Mutational analysis of a minibinder designed against acyl-coenzyme A thioesterase THEM4

The starting design is an 83-residue minibinder whose three helices lie mainly against surface loops of the thioesterase THEM4 from Actinomycetota. All structures and binding outcomes here are computed, and none has been tested experimentally.

Target sequence: MSAELAAAVRRLALALHSHETDNVDEAIAIAGLDDLTAALQNGQRRLRWYERDPDPSRRPRGRELTAWSGALNAAAPPMTLGEGKLDDGRPTIDGRVCLDRLREGPPGFVHGGVVAGLFDEVMGAAQRLTKQPGAMTGRLTLRYRRPTPLDTDLLFRAWIEDDRSRRVLVRAACYIDAVEHGSPTAEAEAMFVRGAR

Starting binder sequence: MSDEEIERKARELVERAVAYLRRRGKTDPRNIARLAYSIAVDEFVPDRGMEEFYRDYLEKLEAVAGGDLEALVRAVAEIIRSS

Backbone model:
Amino acid sequence: MSAELAAAVRRLALALHSHETDNVDEAIAIAGLDDLTAALQNGQRRLRWYERDPDPSRRPRGRELTAWSGALNAAAPPMTLGEGKLDDGRPTIDGRVCLDRLREGPPGFVHGGVVAGLFDEVMGAAQRLTKQPGAMTGRLTLRYRRPTPLDTDLLFRAWIEDDRSRRVLVRAACYIDAVEHGSPTAEAEAMFVRGAR
Amino acid sequence: MSDEEIERKARELVERAVAYLRRRGKTDPRNIARLAYSIAVDEFVPDRGMEEFYRDYLEKLEAVAGGDLEALVRAVAEIIRSS
């Protein structure tokens, strides 16, 4: 149910983005949104994955709140993460997403910064394909080959290229789902750095 | 490739984009044009640069803004012919 509430907020955001408000009493709308915000803030705060609570029935929230794939994050598209394989059998993390004009950059196409954020999310998730996950992004390099279209299903696929004691090199590519055997619209390389642990 | 063969390939590609989007409830004419154009460039002129892609797309989007699928087929055919 809270994922459906987050989705409703996303639909409102898109409608507001896409339509003039002349037919809406904005003062009433703002007051209603303020009342909902206050009601939520008066409720029990969600625990983050790193927080402790003495009540054992309290469940921390992790992936549900992440920036790009969190189903409970109304600011996320969201991208849905899953597992896959390359043709050569190497495991991948696959992110699937459809973006609307809230994320438009060039006319009709996804903003390059949004593409970068989605790569960072899926490539960060790909670290769980290693035995030492939890490294932090040190460098993210993108090559934009073609515009990435809005309003169609996209696949962000990430895999481990090289895994050393202090560094993990991750590669990824973005595909238009409708194009079988297609080339990527964008490619990424990320270097993740492990601390002295 | 003959003009007739080019038009046939263009129509098949557009119909593929329409069928894909219809199954997903996303048949706004701009979506159809965007997807069909993206597929055509990927399949026939994958080395087209970003600036040329945007310029060509914007010109062709105006031609199909009203949902004229025959205009879209002609635009896709032009891409195939240029390959």
């Amino acid at each position: 149910m809270s994922a459906e509430l987050a989705a409703a907020v996303r639909r409102l955001a898109l409608a507001l983005h896409s339509h003039e408000t002349d037919n809406v009493d904005e003062a009433i709308a703002i007051a209603g949104l303020d009342d909902l915000t206050a009601a939520l803030q008066n409720g029990q705060r969600r625990l983050r994955w790193y927080e402790r609570d003495p009540d054992p029935s309290r469940r921390p929230r992790g992936r549900e709140l992440t920036a790009w794939s969190g189903a409970l994050n109304a600011a996320a598209p969201p991208m849905t993460l899953g597992e896959g394989k390359l043709d050569d059998g190497r495991p991948t993390i696959d992110g699937r997403v459809c973006l609307d004009r809230l994320r438009e950059g060039p006319p009709g196409f996804v903003h390059g910064g949004v593409v970068a954020g989605l790569f960072d999310e899926v490539m960060g998730a790909a670290q769980r394909l290693t035995k030492q996950p939890g490294a932090m992004t040190g460098r993210l390099t993108l090559r934009y080959r073609r515009p990435t279209p809005l309003d169609t299903d996209l696949l962000f696929r990430a895999w481990i290229e090289d895994d050393r004691s202090r560094r993990v090199l991750v590669r990824a590519a973005c595909y238009i789902d409708a194009v079988e055997h297609g080339s990527p619209t964008a490619e990424a390389e990320a270097m993740f750095v492990r601390g002295a642990r | 490739m003959s003009d007739e063969e080019i038009e046939r390939k263009a129509r098949e590609l557009v119909e593929r984009a329409v069928a894909y989007l219809r199954r997903r409830g996303k048949t706004d004419p701009r979506n159809i044009a965007r997807l069909a154009y993206s597929i055509a460039v990927d399949e026939f002129v994958p080395d087209r640069g970003m600036e040329e892609f945007y310029r060509d797309y914007l010109e062709k989007l105006e031609a199909v803004a009203g949902g004229d699928l025959e205009a879209l087929v002609r635009a896709v055919a032009e891409i195939i012919r240029s390959s």

From the binder's first helix, Tyr20 hydrogen-bonds to target Asp177 and Arg24 pairs with target Asp153. In the second, Arg34 and Asp42 form salt bridges with target Asp151 and Arg146, respectively. The third lays Met50, Phe53, Tyr54 and Tyr57 over the region around target Phe109 and Pro147. Each variant is built on and compared with the baseline, the best design so far. Mutations always refer to the binder.

Variant p.Arg34Met is predicted to be affinity-lowering. Arg34 pairs with target Asp151, hydrogen-bonds to the backbone of Gly108 and Leu150, and rests against Phe109 and Pro149. Methionine keeps the length but lacks the charged, hydrogen-donating tip, which may explain why no reliable complex emerges.

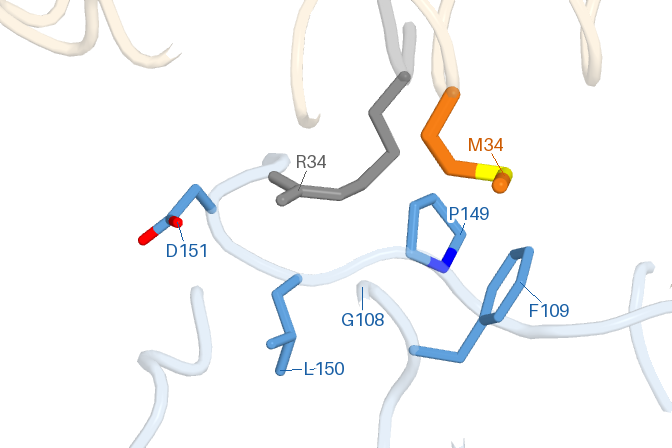
Position 34 in p.Arg34Met near target Gly108, Phe109 and Asp151, with the old side chain gray, the new one orange and target residues blue. Throughout, dashed lines are the polar contacts of just the one model drawn; a bond that most other predictions lack is treated as absent in the text.

According to the prediction, p.Ile39Pro makes the binder worse at holding the target. Ile39 makes a hydrophobic contact with target Val179, whereas the mutant cannot be placed with confidence. Proline lacks a backbone amide hydrogen and probably distorts the second helix.

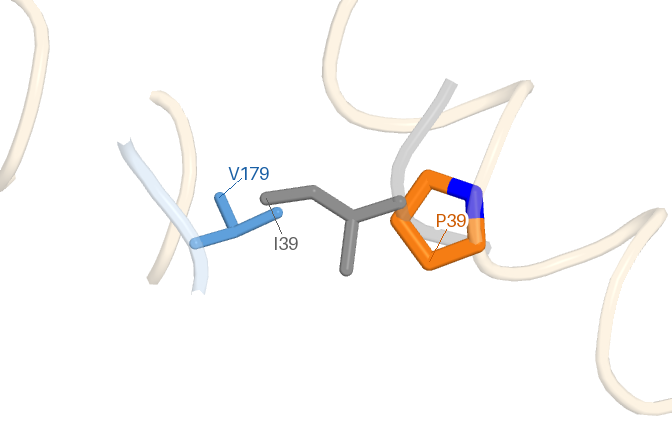
The p.Ile39Pro site beside target Val179.

With p.Arg34Leu + p.Leu35Trp + p.Met50Glu applied, predicted binding is reduced. The variant removes the polar bonds of Arg34, enlarges the residue touching target Ala178, and puts a charge where Met50 meets target Arg146 and Pro147. Its binding mode is uncertain, and any of the three could be responsible.

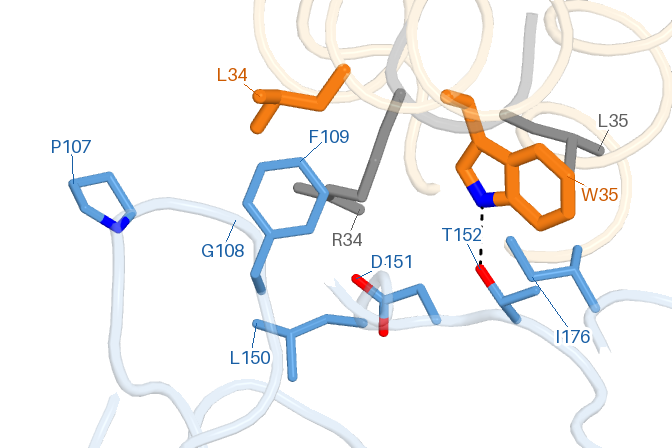
Mutations p.Arg34Leu and p.Leu35Trp near target Phe109, Asp151 and Thr152.

If the binder undergoes p.Tyr57Asn, its complex is expected to form less readily. Tyr57 lies against target Phe109, and no dependable arrangement is found without it. Small, polar asparagine is presumably a poor substitute for one aromatic ring meeting another.

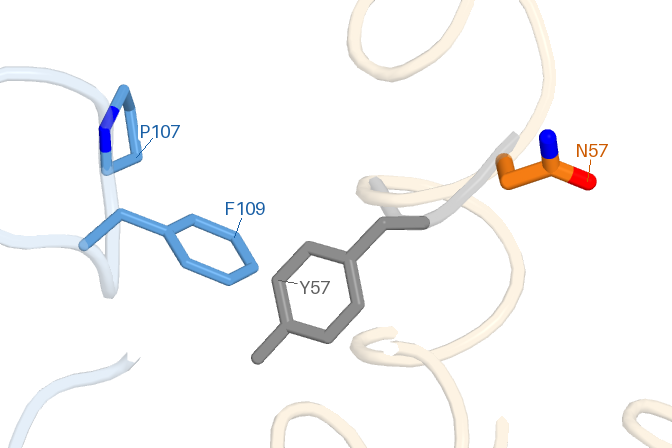
The p.Tyr57Asn site with target Pro107 and Phe109.

Variant p.Asp42Ala + p.Glu43Gln + p.Leu58Ile is predicted to be affinity-enhancing. Ala42 gives up the salt bridge to target Arg146 but sits against Gly182 and bonds through its backbone to Ser183. Gln43 grazes target Glu180, where glutamate had no steady contact, and Ile58 loses leucine's contact with target Pro107. A smaller residue and less negative charge may ease the approach to this loop, although the contributions cannot be separated. This variant becomes the baseline.

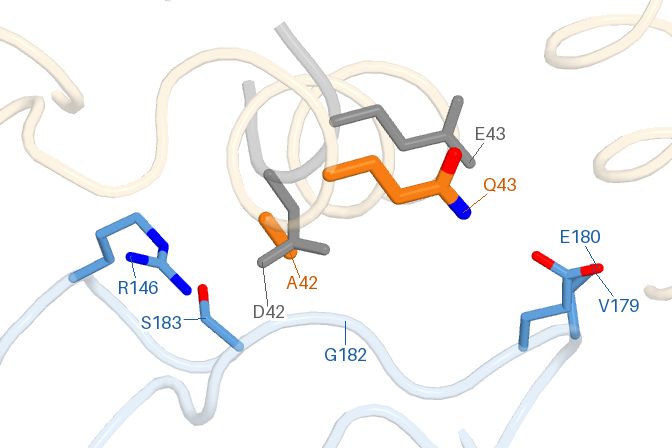
Mutations p.Asp42Ala and p.Glu43Gln with target Arg146, Glu180, Gly182 and Ser183.

On this new baseline, p.Arg34Met is predicted to make the binder worse at holding the target. Methionine still touches target Gly108 and Phe109 but loses the Asp151 salt bridge, the Gly108 hydrogen bond and the Pro149 contact. A new hydrogen bond from binder Asn31 to target Asp151 apparently does not compensate.

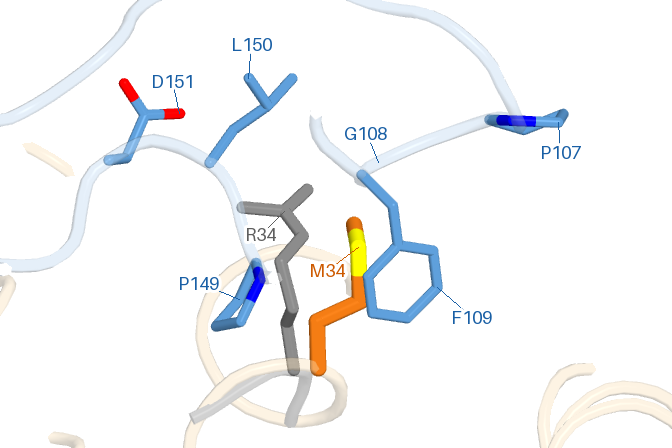
The p.Arg34Met site with target Gly108, Phe109, Pro149 and Asp151.

With p.Ala42Ser + p.Pro46Val + p.Arg48Ser applied, modelled binding is greatly reduced, and no convincing complex remains. In the baseline, Ala42 and Pro46 bond through their backbones to target Ser183 and Arg146, while Arg48 only brushes Arg145 and Arg146. Losing proline might loosen the binder's loop, but that mutation is not tested alone.

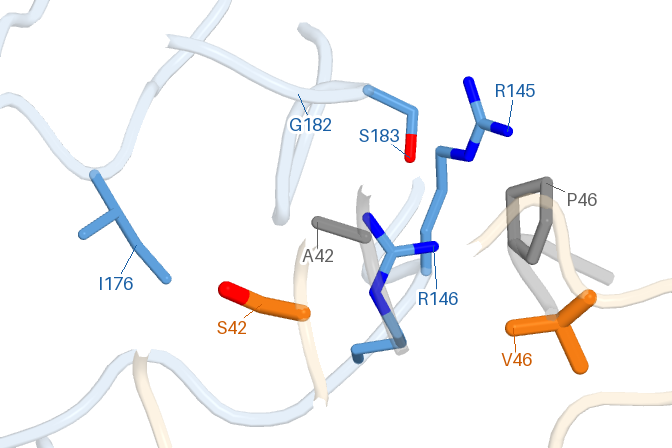
Mutations p.Ala42Ser and p.Pro46Val near target Arg146 and Ser183, with the variant laid onto the earlier design's pose.

If the binder undergoes p.Tyr20Glu + p.Arg48Leu, its complex is expected to form more readily. Tyr20 touches target Asp153 and Ala178 and hydrogen-bonds to the former. Glu20 retains a bond to the Asp153 backbone and adds one to Thr152, despite the like charge nearby. Leu48 gains a backbone hydrogen bond to target Arg146, and removing a positive charge beside two target arginines may help. Arg34 loses its salt bridge, so that pairing appears dispensable here. Both mutations are carried forward.

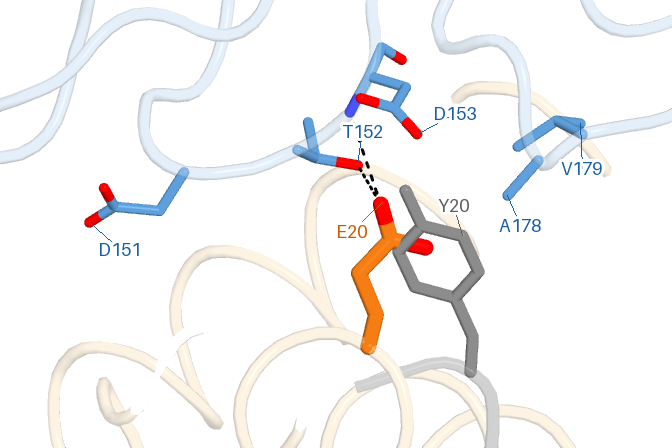
The p.Tyr20Glu site with target Thr152, Asp153 and Ala178.

Variant p.Ala42Glu is predicted to be strongly affinity-lowering. Glutamate keeps alanine's backbone bonds to target Ser183, loses the Val179 contact, and reaches Ile176 and Gly182, hydrogen-bonding to the Ile176 backbone. The added contacts do not explain the decline, but confining a carboxylate beside a hydrophobic residue may cost more than they return.

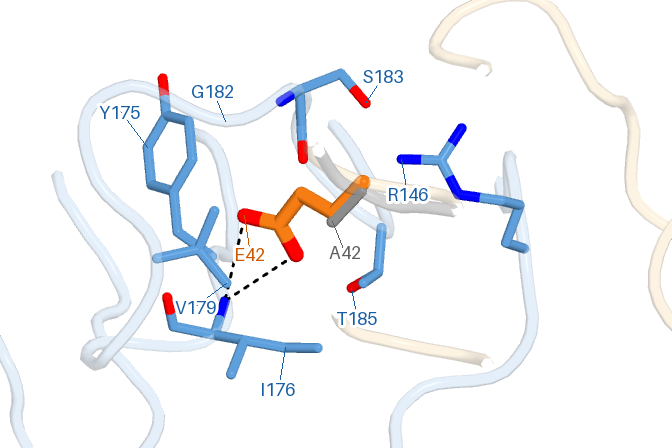
The p.Ala42Glu site with target Ile176, Val179, Gly182 and Ser183.

According to the prediction, p.Arg16Val makes the binder better at holding the target. Arginine just reaches target Ala178, and valine lightly touches both Ala178 and Val179, a nonpolar pair that may suit it. The benefit could also be indirect, since binder Arg23 gains a salt bridge to target Asp153 and Gln43 a hydrogen bond to the Glu180 backbone. Val16 joins the baseline.

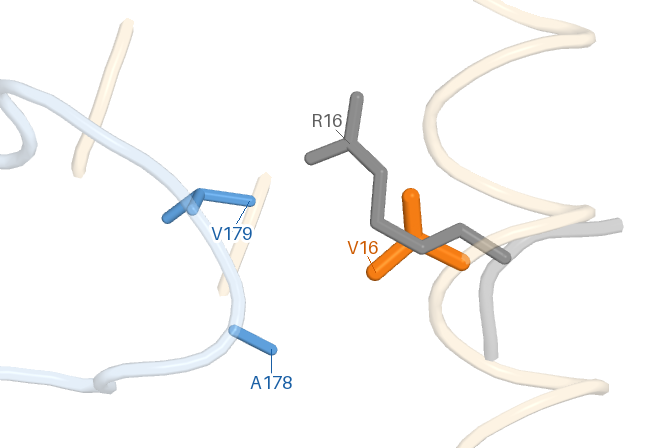
The p.Arg16Val site beside target Ala178 and Val179.

With p.Glu20Lys + p.Pro46Asn + p.Tyr54Lys applied, predicted binding is sharply reduced. These mutations replace the partner of target Thr152 and Asp153, the proline bonded to Arg145 and Arg146, and a ring covering Pro147. Lysine might seem a natural match for Asp153, but the complex is too uncertain to judge any single change.

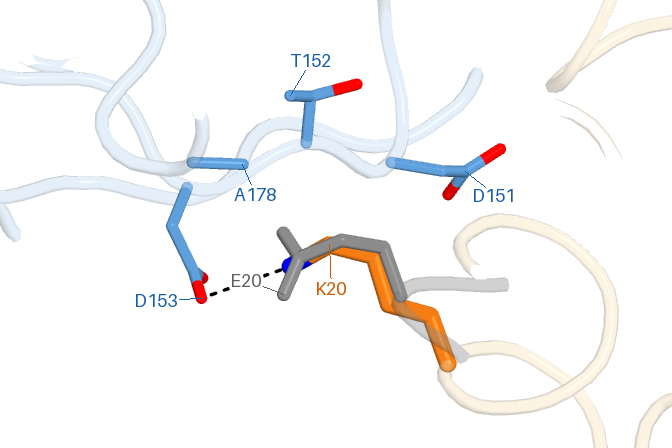
The p.Glu20Lys site with target Asp151, Thr152, Asp153 and Ala178.

If the binder undergoes p.Glu20Tyr + p.Arg34Gln + p.Ala42Asp, its complex is expected to form far less readily, and no trustworthy placement is obtained. Two starting residues return, while glutamine shortens the side chain lying on target Gly108 and Phe109. The result agrees with an acid being unwelcome at position 42, without isolating that effect.

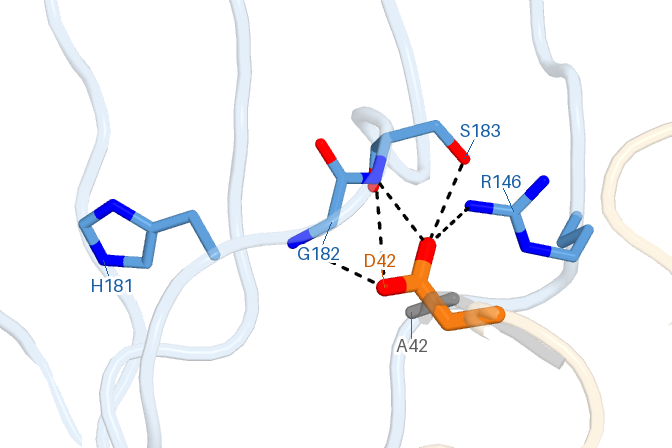
The p.Ala42Asp site with target Arg146, His181, Gly182 and Ser183.

Variant p.Leu13Phe + p.Leu21Met + p.Arg24Asn is predicted to be roughly affinity-preserving. Phe13 loses a marginal contact with target Val179, and Met21 touches Asp151 as leucine does. Asn24 trades the Asp153 salt bridge and contacts with Cys98 and Thr152 for a hydrogen bond to the Asp151 backbone, suggesting a tolerant edge of the interface. The baseline is unchanged.

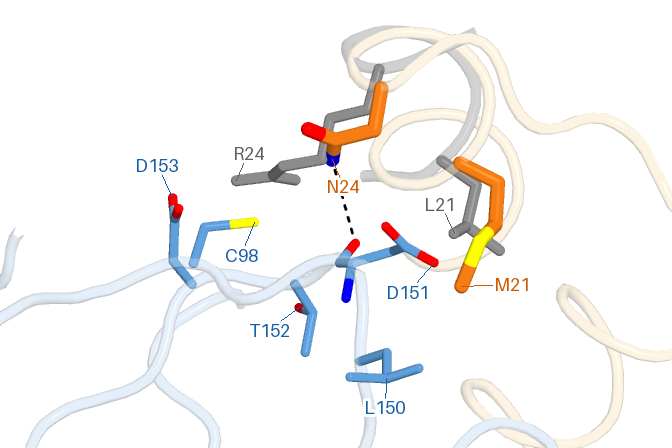
Mutations p.Arg24Asn and p.Leu21Met with target Cys98, Asp151 and Asp153.

According to the prediction, p.Asp47Trp makes the binder much worse at holding the target. Aspartate only skims target Arg145, whereas tryptophan bonds to it backbone to backbone and lies against Arg146 and Pro147. However, the binder shifts, and Glu20, Arg24 and Arg34 each lose a contact. The bulky ring seems to gain local packing at the expense of the overall fit.

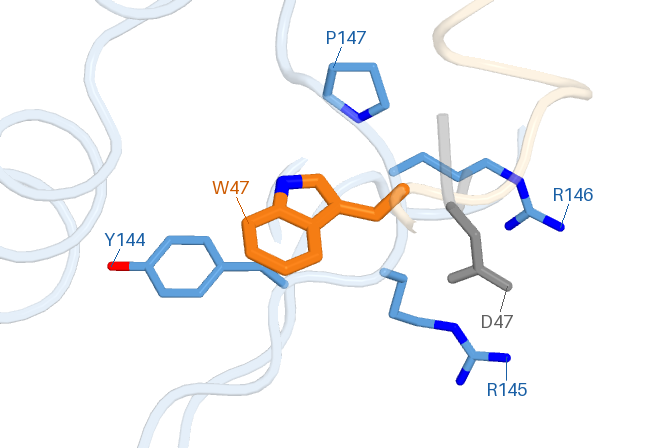
The p.Asp47Trp site with target Arg145, Arg146 and Pro147, with the old binder laid onto the new pose.

With p.Met50Asp applied, computed binding is greatly reduced. Met50 nestles against target Tyr144, Arg146 and Pro147 and shares a backbone hydrogen bond with Arg145. Aspartate keeps no steady contact, and the binder moves, taking Arg34 off target Gly108 and Phe109. The site apparently needs a long nonpolar side chain despite the neighboring arginines.

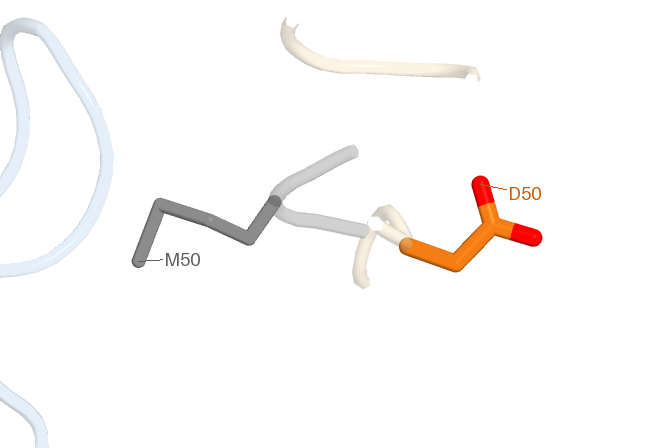
The p.Met50Asp site, with the old binder laid onto the new pose and no target residue close enough to be drawn.

The best design is therefore p.Arg16Val + p.Tyr20Glu + p.Asp42Ala + p.Glu43Gln + p.Arg48Leu + p.Leu58Ile. It is predicted to bind far better than the starting design, with a confidently modelled interface.

Final binder sequence: MSDEEIERKARELVEVAVAELRRRGKTDPRNIARLAYSIAVAQFVPDLGMEEFYRDYIEKLEAVAGGDLEALVRAVAEIIRSS

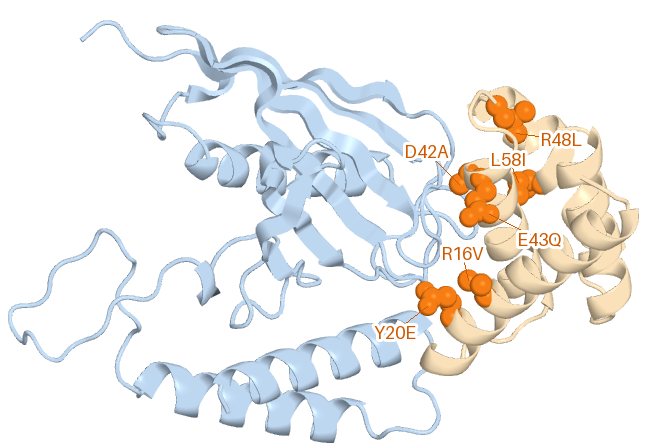
The final complex, with the target pale blue, the binder pale orange and side chains that differ from the start as orange spheres.

The predictions favor nonpolar coverage of target Phe109 and Tyr144 to Pro147, supplied by binder Met50, Phe53 and Tyr54, with an aromatic retained at 57. They favor arginine at 34 beside target Gly108 and Phe109, and a helix-compatible hydrophobic residue at 39 and valine at 16 facing target Val179. Small, uncharged Ala42 and the loop around Pro46 and Leu48 provide backbone hydrogen bonds to target Ser183, Arg145 and Arg146. Polar partners at 20, 23 and 24 suit target Asp151 to Asp153, although the evidence for Glu20, Gln43, Leu48 and Ile58 comes only from combined mutations. The changes to avoid are acids at 42 or 50, proline at 39, a bulky ring at 47, and replacement of Arg34.